# Tuning a minibinder against an archaeal nickel-responsive regulator

The target is a nickel-responsive regulator from Archaea.

Target sequence: MKGEEGTKGKEARIVSISLTDSMLKEIDELQKEFGFSGRSEVIRAGIRMLLTDRIEKERLAGSIGCVLIVTHDEEDEASTKIKLRYEDIIKTHLHCKLKNKKCLELFVIEGDAEKVKDMTREFQANEGMEHVRLIMA

Starting binder: QREREREKEELIKELLEEAKELLKEAIDYFEDEEENGSDDESAELFEALLQAVIAFIIKIVRIMSKYTMDIDIDEDGDWKIKIKNKKSQ

This is the structural model for those sequences.
Amino acid sequence: MKGEEGTKGKEARIVSISLTDSMLKEIDELQKEFGFSGRSEVIRAGIRMLLTDRIEKERLAGSIGCVLIVTHDEEDEASTKIKLRYEDIIKTHLHCKLKNKKCLELFVIEGDAEKVKDMTREFQANEGMEHVRLIMA
Amino acid sequence: QREREREKEELIKELLEEAKELLKEAIDYFEDEEENGSDDESAELFEALLQAVIAFIIKIVRIMSKYTMDIDIDEDGDWKIKIKNKKSQ
Repeated sequence: MKGEEGTKGKEARIVSISLTDSMLKEIDELQKEFGFSGRSEVIRAGIRMLLTDRIEKERLAGSIGCVLIVTHDEEDEASTKIKLRYEDIIKTHLHCKLKNKKCLELFVIEGDAEKVKDMTREFQANEGMEHVRLIMA
Repeated sequence: QREREREKEELIKELLEEAKELLKEAIDYFEDEEENGSDDESAELFEALLQAVIAFIIKIVRIMSKYTMDIDIDEDGDWKIKIKNKKSQ
């Protein structure tokens, strides 16, 4: 994909970026769906989201509250073992059996930031987890 | 003091019922998305319902500062709730 040259401001730098055809298609779909003025605005929005995520991770210190959401197959036992290991920071655990043989689990967590990060990493490292999502409270 | 504890329990029950209804809606959309394939409107509605459920659960946790809660929801939407005193060290 090539950068958009025609809308440059005085202080902006123009760069060229190589993207796959599938990524370019996704950018064009996002542009249309969300009403961005151009491909550059989609890319800038994505970069801002990544920077915000990094700032949120750097702010994770001391005692924090968050929600961890995971999905996995019904027979996966890894979540039970992780739950027991981190039980001291779990305030609420919601386990929902879905009709499609999957489980949705939600953990309301309040505790030491490093333990929250460790718990999240254990879920993320588990191959049986289809979705792992940490939301700040 | 006893009256305040009773009022907290009643508020928690009301919030759980609200969260239960929202969570049932989110689960129904999630299962429909898996079965029928997703579209943009279904994904946005599922996300909104999930965020609403999260907001209610967070409110409950803040009220229950010295307790923990385990909620199991089966395929038929029936809830089993366990509430424990936060005594773990």

Every structure and outcome here is computed, and none has been tested by experiment.

## Strand 1 and helix 1

Let's talk about leucine in place of Thr68, valine in place of Asp70 and phenylalanine in place of Asp72, all on the binder's first strand. Thr68 rests against the target's Lys91, Asp70 forms a salt bridge with Lys83, and Asp72 grazes His95. The combination is predicted to hurt binding relative to the incumbent, the best design so far. The mutant cannot be placed reliably, but hydrophobic groups probably suit these polar neighbours poorly.

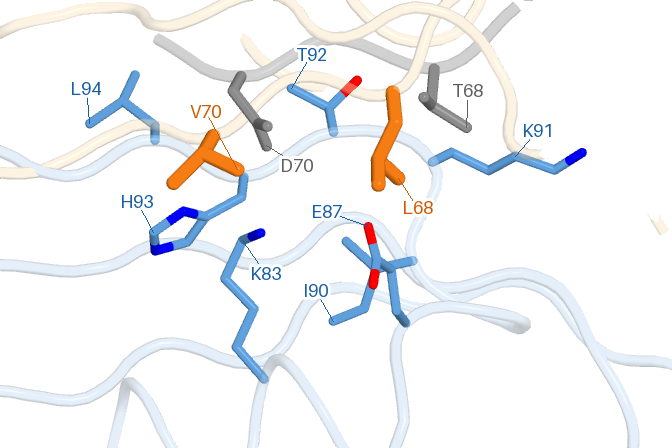
Leucine at 68 and valine at 70, overlaid on the earlier pose near target Lys83, Lys91 and His93, with old side chains gray, new ones orange and target residues blue. Dashes in these pictures mark polar contacts in a single prediction; only those that persist from model to model count as bonds in the text.

Next come tryptophan in place of Glu31, aspartate in place of Met69 and histidine in place of Ile73. Glu31 lies against the target's Lys99 and hydrogen-bonds to its backbone. Met69 and Ile73 pair backbone to backbone with the target strand running from Lys91 to Lys97, Met69 also contacting Thr92, and Ile73 contacting Leu94 and Cys96. Against the incumbent, the prediction is worse, and the pose is uncertain. Polar groups at the two packing positions may be responsible, though the tryptophan could contribute.

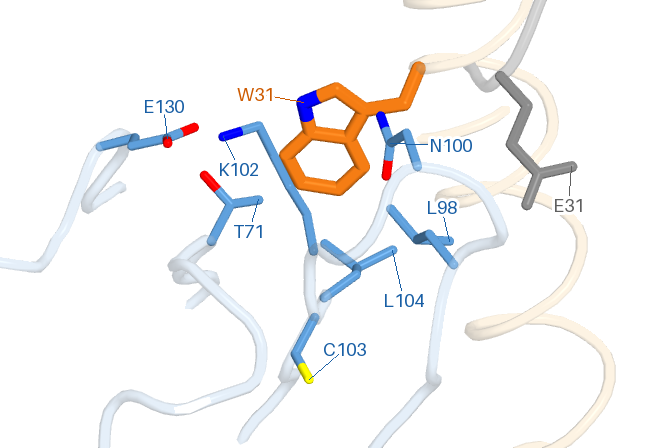
Tryptophan at 31, overlaid on the earlier pose near target Leu98, Asn100 and Lys102.

On helix 1, glutamate goes in place of Ile27, which sits against the target's Cys96 and Leu98. Following this mutation, the modelled complex shows impaired binding. No dependable pose emerges, but the likely cost is burying a carboxylate on a nonpolar patch, where it gives up water and gains no partner.

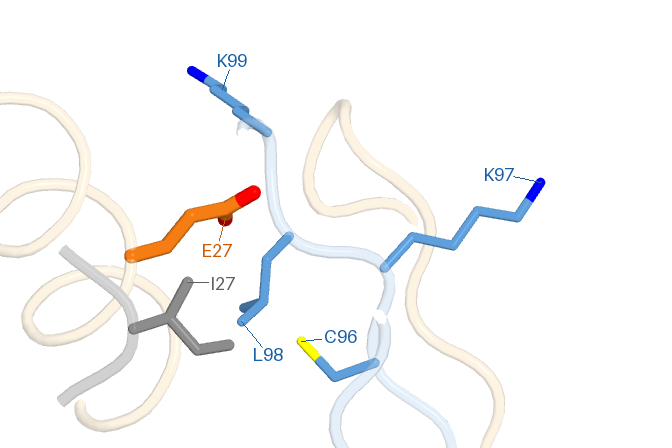
Glutamate at 27 beside target Cys96 and Leu98.

A turn along the helix, Phe30 also leans on the target's Leu98. With lysine in its place, predicted binding is on par with the incumbent's. The lysine makes no lasting contact, while the binder's Glu34 gains a hydrogen bond to Asn100 and its Ile54 reaches Leu106. Those gains may offset the lost ring. The incumbent stays.

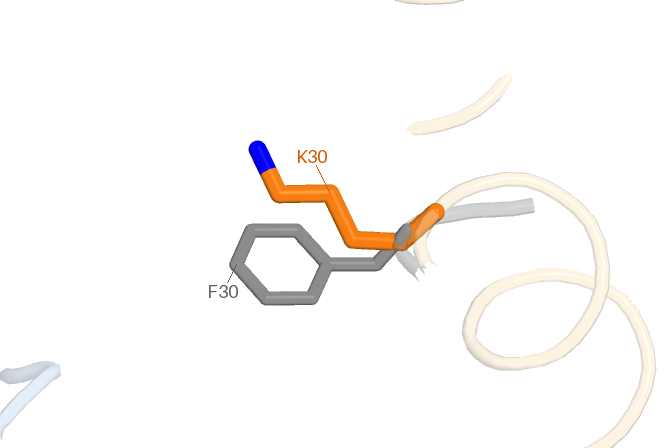
Lysine at 30, with the old binder overlaid on the new pose and no target residue close enough to draw.

Swapping in asparagine in place of Asp70, the partner of the target's Lys83, is expected to leave an about equally good binder. The amide only brushes Lys83 and His93, so the salt bridge seems dispensable, perhaps because water competes for both charges. The mutation is not kept.

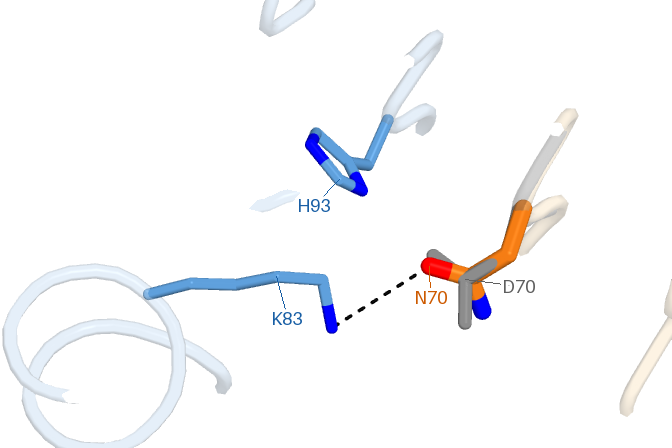
Asparagine at 70 with target Lys83 and His93.

The same asparagine in place of Asp70 now joins valine in place of Ile73 and serine in place of Lys86. Beyond the salt bridge, this involves Ile73's contacts with Leu94 and Cys96, and a binder lysine lying near the target's like-charged Lys91. The complex is predicted to be about equally stable, and the incumbent stays. With the pose unresolved, I can't tell whether the effects are small or cancel.

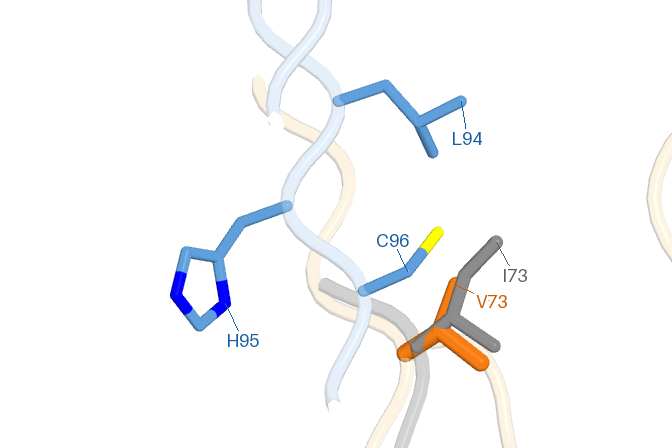
Valine at 73 with target Leu94, His95 and Cys96.

## The charged rim and the neighbouring nonpolar surface

Now consider lysine in place of Glu34, glutamate in place of Asp40 and aspartate in place of Leu50. Glu34 skims the target's Asn100, Asp40 sits near its like-charged Glu33, and Leu50, on helix 2, rests on Ile69. The set is predicted to hurt binding, and yields no trustworthy pose. I suspect the aspartate, a charge set against a hydrocarbon side chain, but nothing isolates it.

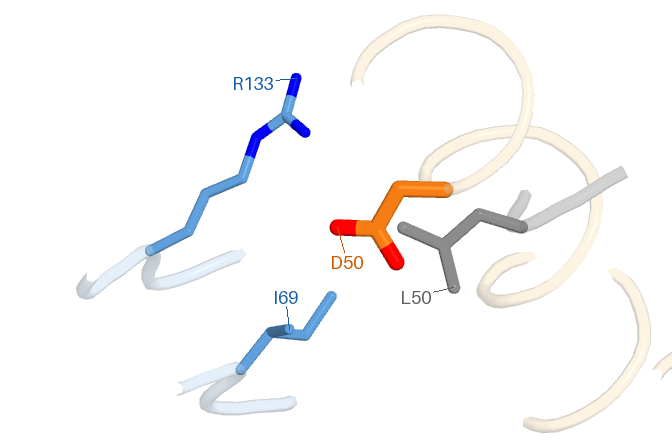
Aspartate at 50, overlaid on the earlier pose near target Ile69 and Arg133.

Another mutant has histidine in place of Glu34, phenylalanine in place of Asp40 and lysine in place of Glu75. The first two are the acids near the target's Asn100 and Glu33, while Glu75 lies along its Lys97 and Lys99, close to its Glu74. The prediction is roughly equivalent to the incumbent's, so nothing is kept. The placement is uncertain, though position 75 plausibly trades acidic repulsion for basic repulsion.

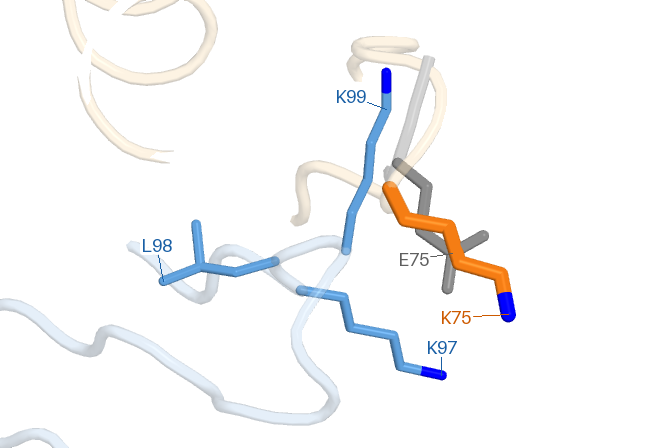
Lysine at 75 with target Lys97, Leu98 and Lys99.

Serine in place of Ile73 alters the side chain that meets the target's Leu94 and Cys96. Following this mutation, the complex shows impaired binding in the prediction, with no settled pose. Serine could still make the backbone hydrogen bonds to His95 and Lys97, so the loss probably reflects poorer nonpolar packing or a weaker preference for strand geometry.

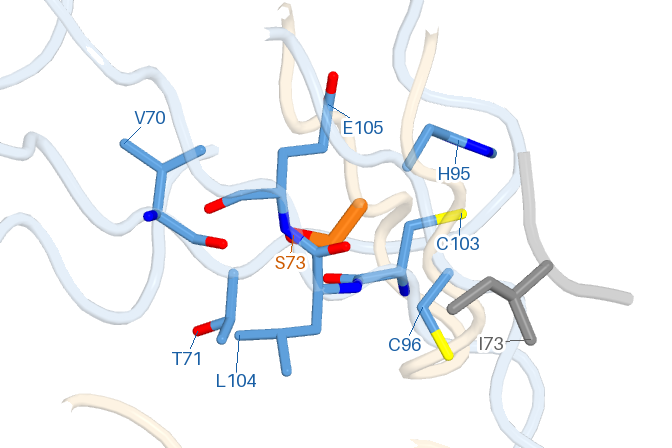
Serine at 73, overlaid on the earlier pose near target His95, Cys96 and Leu104.

## Helix 2 and the elements beside it

The binder's Ile57 contacts Thr92, Leu106 and Val108 on the target's sheet. With leucine in its place, predicted binding is better than the incumbent's. Leu57 keeps only Val108, but the binder's Leu50 now reaches Leu106, and its Lys84 comes near the target's like-charged Lys83. Leucine suits a helix better than isoleucine does, and its shape may let helix 2 settle more comfortably. This mutant becomes the incumbent.

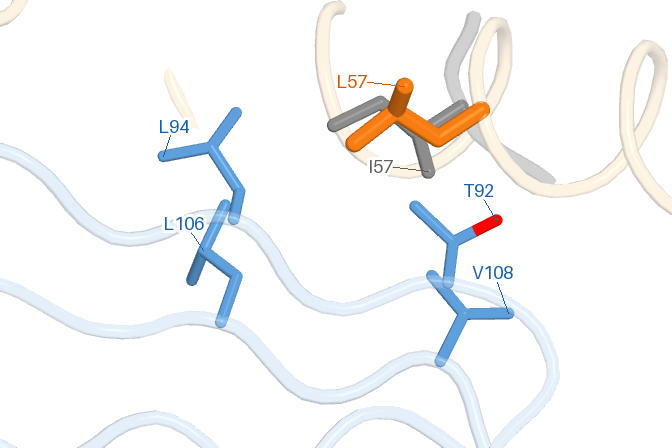
Leucine at 57 with target Thr92, Leu94, Leu106 and Val108.

Swapping in arginine in place of Glu34, which just reaches the target's Asn100 and Lys102, is expected to leave a weaker binder. Arginine touches them as lightly, while Leu50 loses Leu106 and Lys84 moves away from Lys83. A positive charge near Lys102 may nudge the binder out of position.

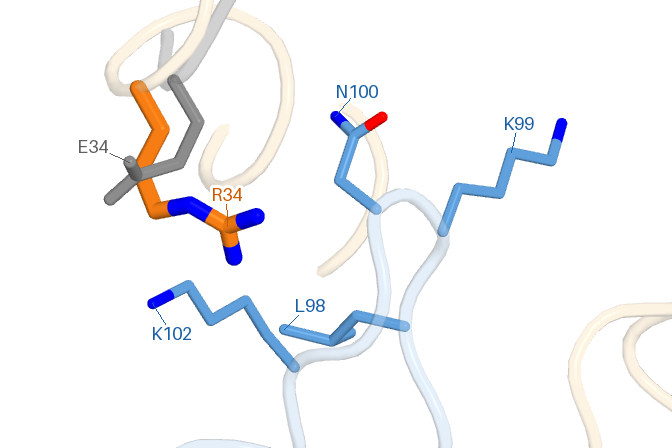
Arginine at 34 with target Lys99, Asn100 and Lys102.

The next mutant combines valine in place of Ile27, valine in place of Thr68 and asparagine in place of Asp70. The old residues meet the target's Cys96 and Leu98, Lys91, and Lys83, respectively. The modelled complex is far less stable and has no reliable pose. Asparagine alone made little difference in the starting design, which casts suspicion on the valines: one shortens a nonpolar contact, and the other removes a hydroxyl near a lysine.

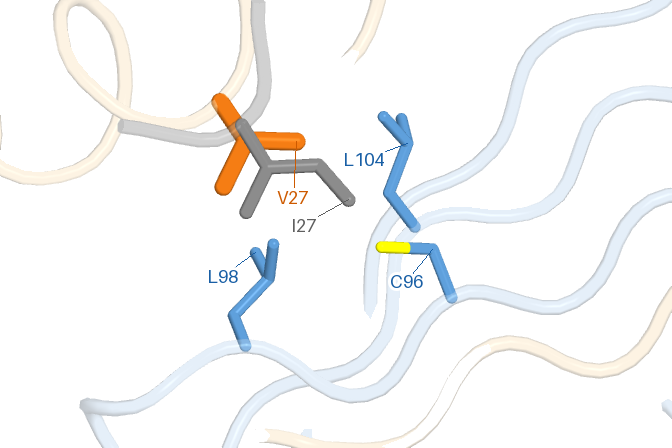
Valine at 27 with target Cys96, Leu98 and Leu104.

## The strand pairing and its surroundings

Take tryptophan in place of Met69, whose backbone bonds to the target's Lys91 and His93 and which also contacts Thr92. It is predicted to hurt binding badly. The mutant's position is unclear, but a bulky, rigid indole probably cannot fit where a flexible methionine does without disturbing the paired strands.

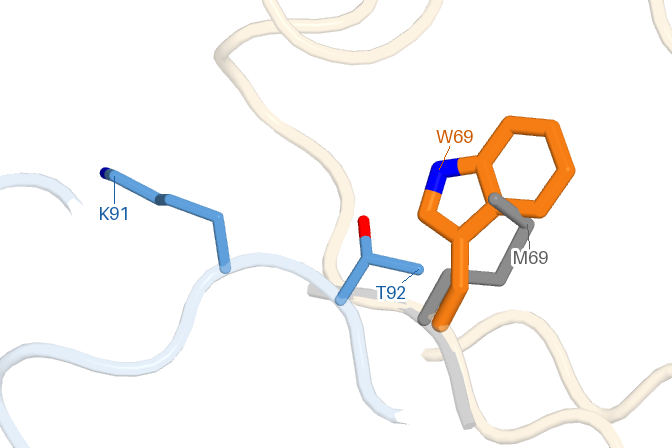
Tryptophan at 69 with target Lys91 and Thr92.

Valine in place of Ile73, the residue against the target's Leu94 and Cys96, is now tried alone. Against the incumbent, the prediction is better, and the valine is carried forward. It preserves both contacts and the backbone bonds to His95 and Lys97, while the binder's Lys84 no longer sits near Lys83. Unlike serine, valine stays hydrophobic and strand-favouring, and may simply fit more neatly than isoleucine. Its earlier, neutral showing came with other mutations and without Leu57.

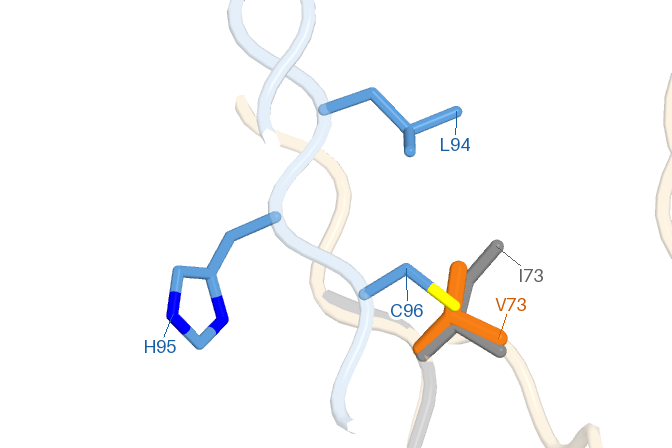
Valine at 73 beside target Leu94, His95 and Cys96.

Next are asparagine in place of Glu31, asparagine in place of Glu34 and serine in place of Lys86. Glu31 holds the target's Lys99, Glu34 grazes Asn100, and Lys86 at this stage hydrogen-bonds to the backbone of Asp88. Following these mutations, the modelled complex shows improved binding, and all three are kept. Asn31 still lies against Lys99, without the hydrogen bond in this model, Asn34 has no persistent contact, and Ser86 brushes Lys91. Smaller, neutral groups may suit the rim, but the contacts don't explain the gain or single out a mutation.

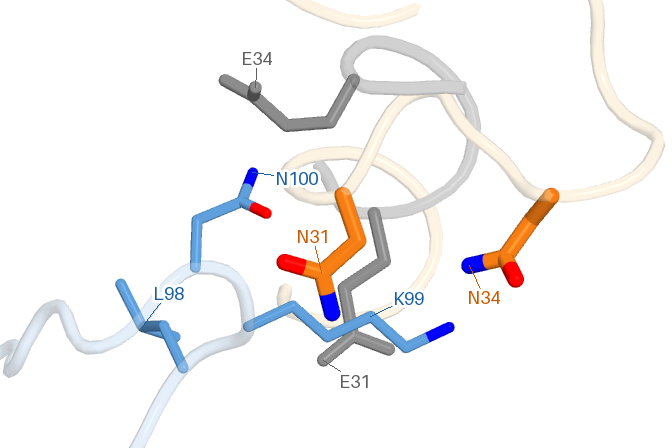
Asparagines at 31 and 34 with target Leu98, Lys99 and Asn100.

Phe56, on helix 2, makes no consistent contact with the target. With isoleucine in its place, predicted binding is better than the incumbent's, and the mutation is kept. Isoleucine makes no consistent contact either, so any explanation is indirect, perhaps a change in the binder's own packing.

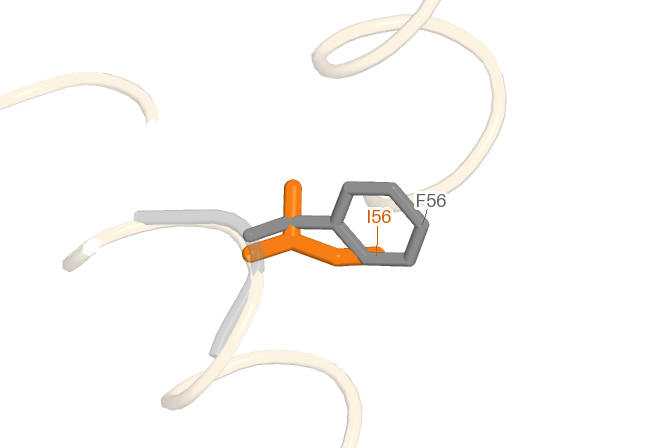
Isoleucine at 56, with no target residue close enough to draw.

Swapping in glutamine in place of Met69, which pairs with the target's Lys91 and His93 and contacts Thr92, is expected to leave a far weaker binder. No convincing pose is found. Glutamine is about methionine's size, so together with the tryptophan result this suggests the site needs both a slim shape and nonpolar character.

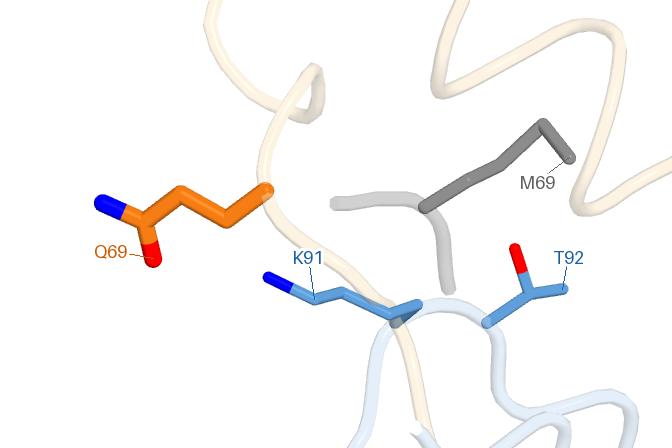
Glutamine at 69, overlaid on the earlier pose near target Lys91 and Thr92.

## What the target wants

The best design carries Asn31, Asn34, Ile56, Leu57, Val73 and Ser86. It is predicted to bind far better than the starting design, with a confidently modelled interface.

Final binder: QREREREKEELIKELLEEAKELLKEAIDYFNDENENGSDDESAELFEALLQAVIAILIKIVRIMSKYTMDIDVDEDGDWKIKIKNSKSQ

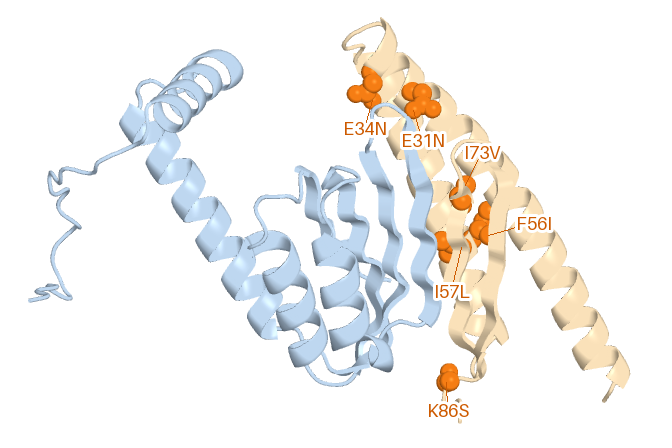
The whole final complex, target pale blue and binder pale orange, with side chains that differ from the start as orange spheres.

The predictions favor a binder that extends the target's sheet, with binder residues 69, 71 and 73 hydrogen-bonding to the backbone from Lys91 to Lys97. Position 69 does best as methionine, and 73 as a small, branched hydrophobe.

Nonpolar helix faces carry much of the rest. The binder's Leu23, Ile27 and Phe30 cover the target's Leu94, Cys96 and Leu98, although Phe30 appears replaceable. Leu50, Ile54, Ile58 and Val61 cover Val67, Ile69, Leu106, Val108 and Ala137. Leucine at 57 and isoleucine at 56 are favored, though neither makes a notable target contact in the final model.

At the rim, the predictions favor polar residues. In the final model the binder's Asn31 does hydrogen-bond to the backbone of Lys99, Asp72 bonds to His95, and Glu47 and Asp70 form salt bridges with Arg133 and Lys83. The changes to avoid are glutamate at 27, bulk or polarity at 69, serine at 73 and arginine at 34. On weaker evidence from combined mutations, the predictions also disfavor a charge at 50 and hydrophobic replacements at 68, 70 and 72.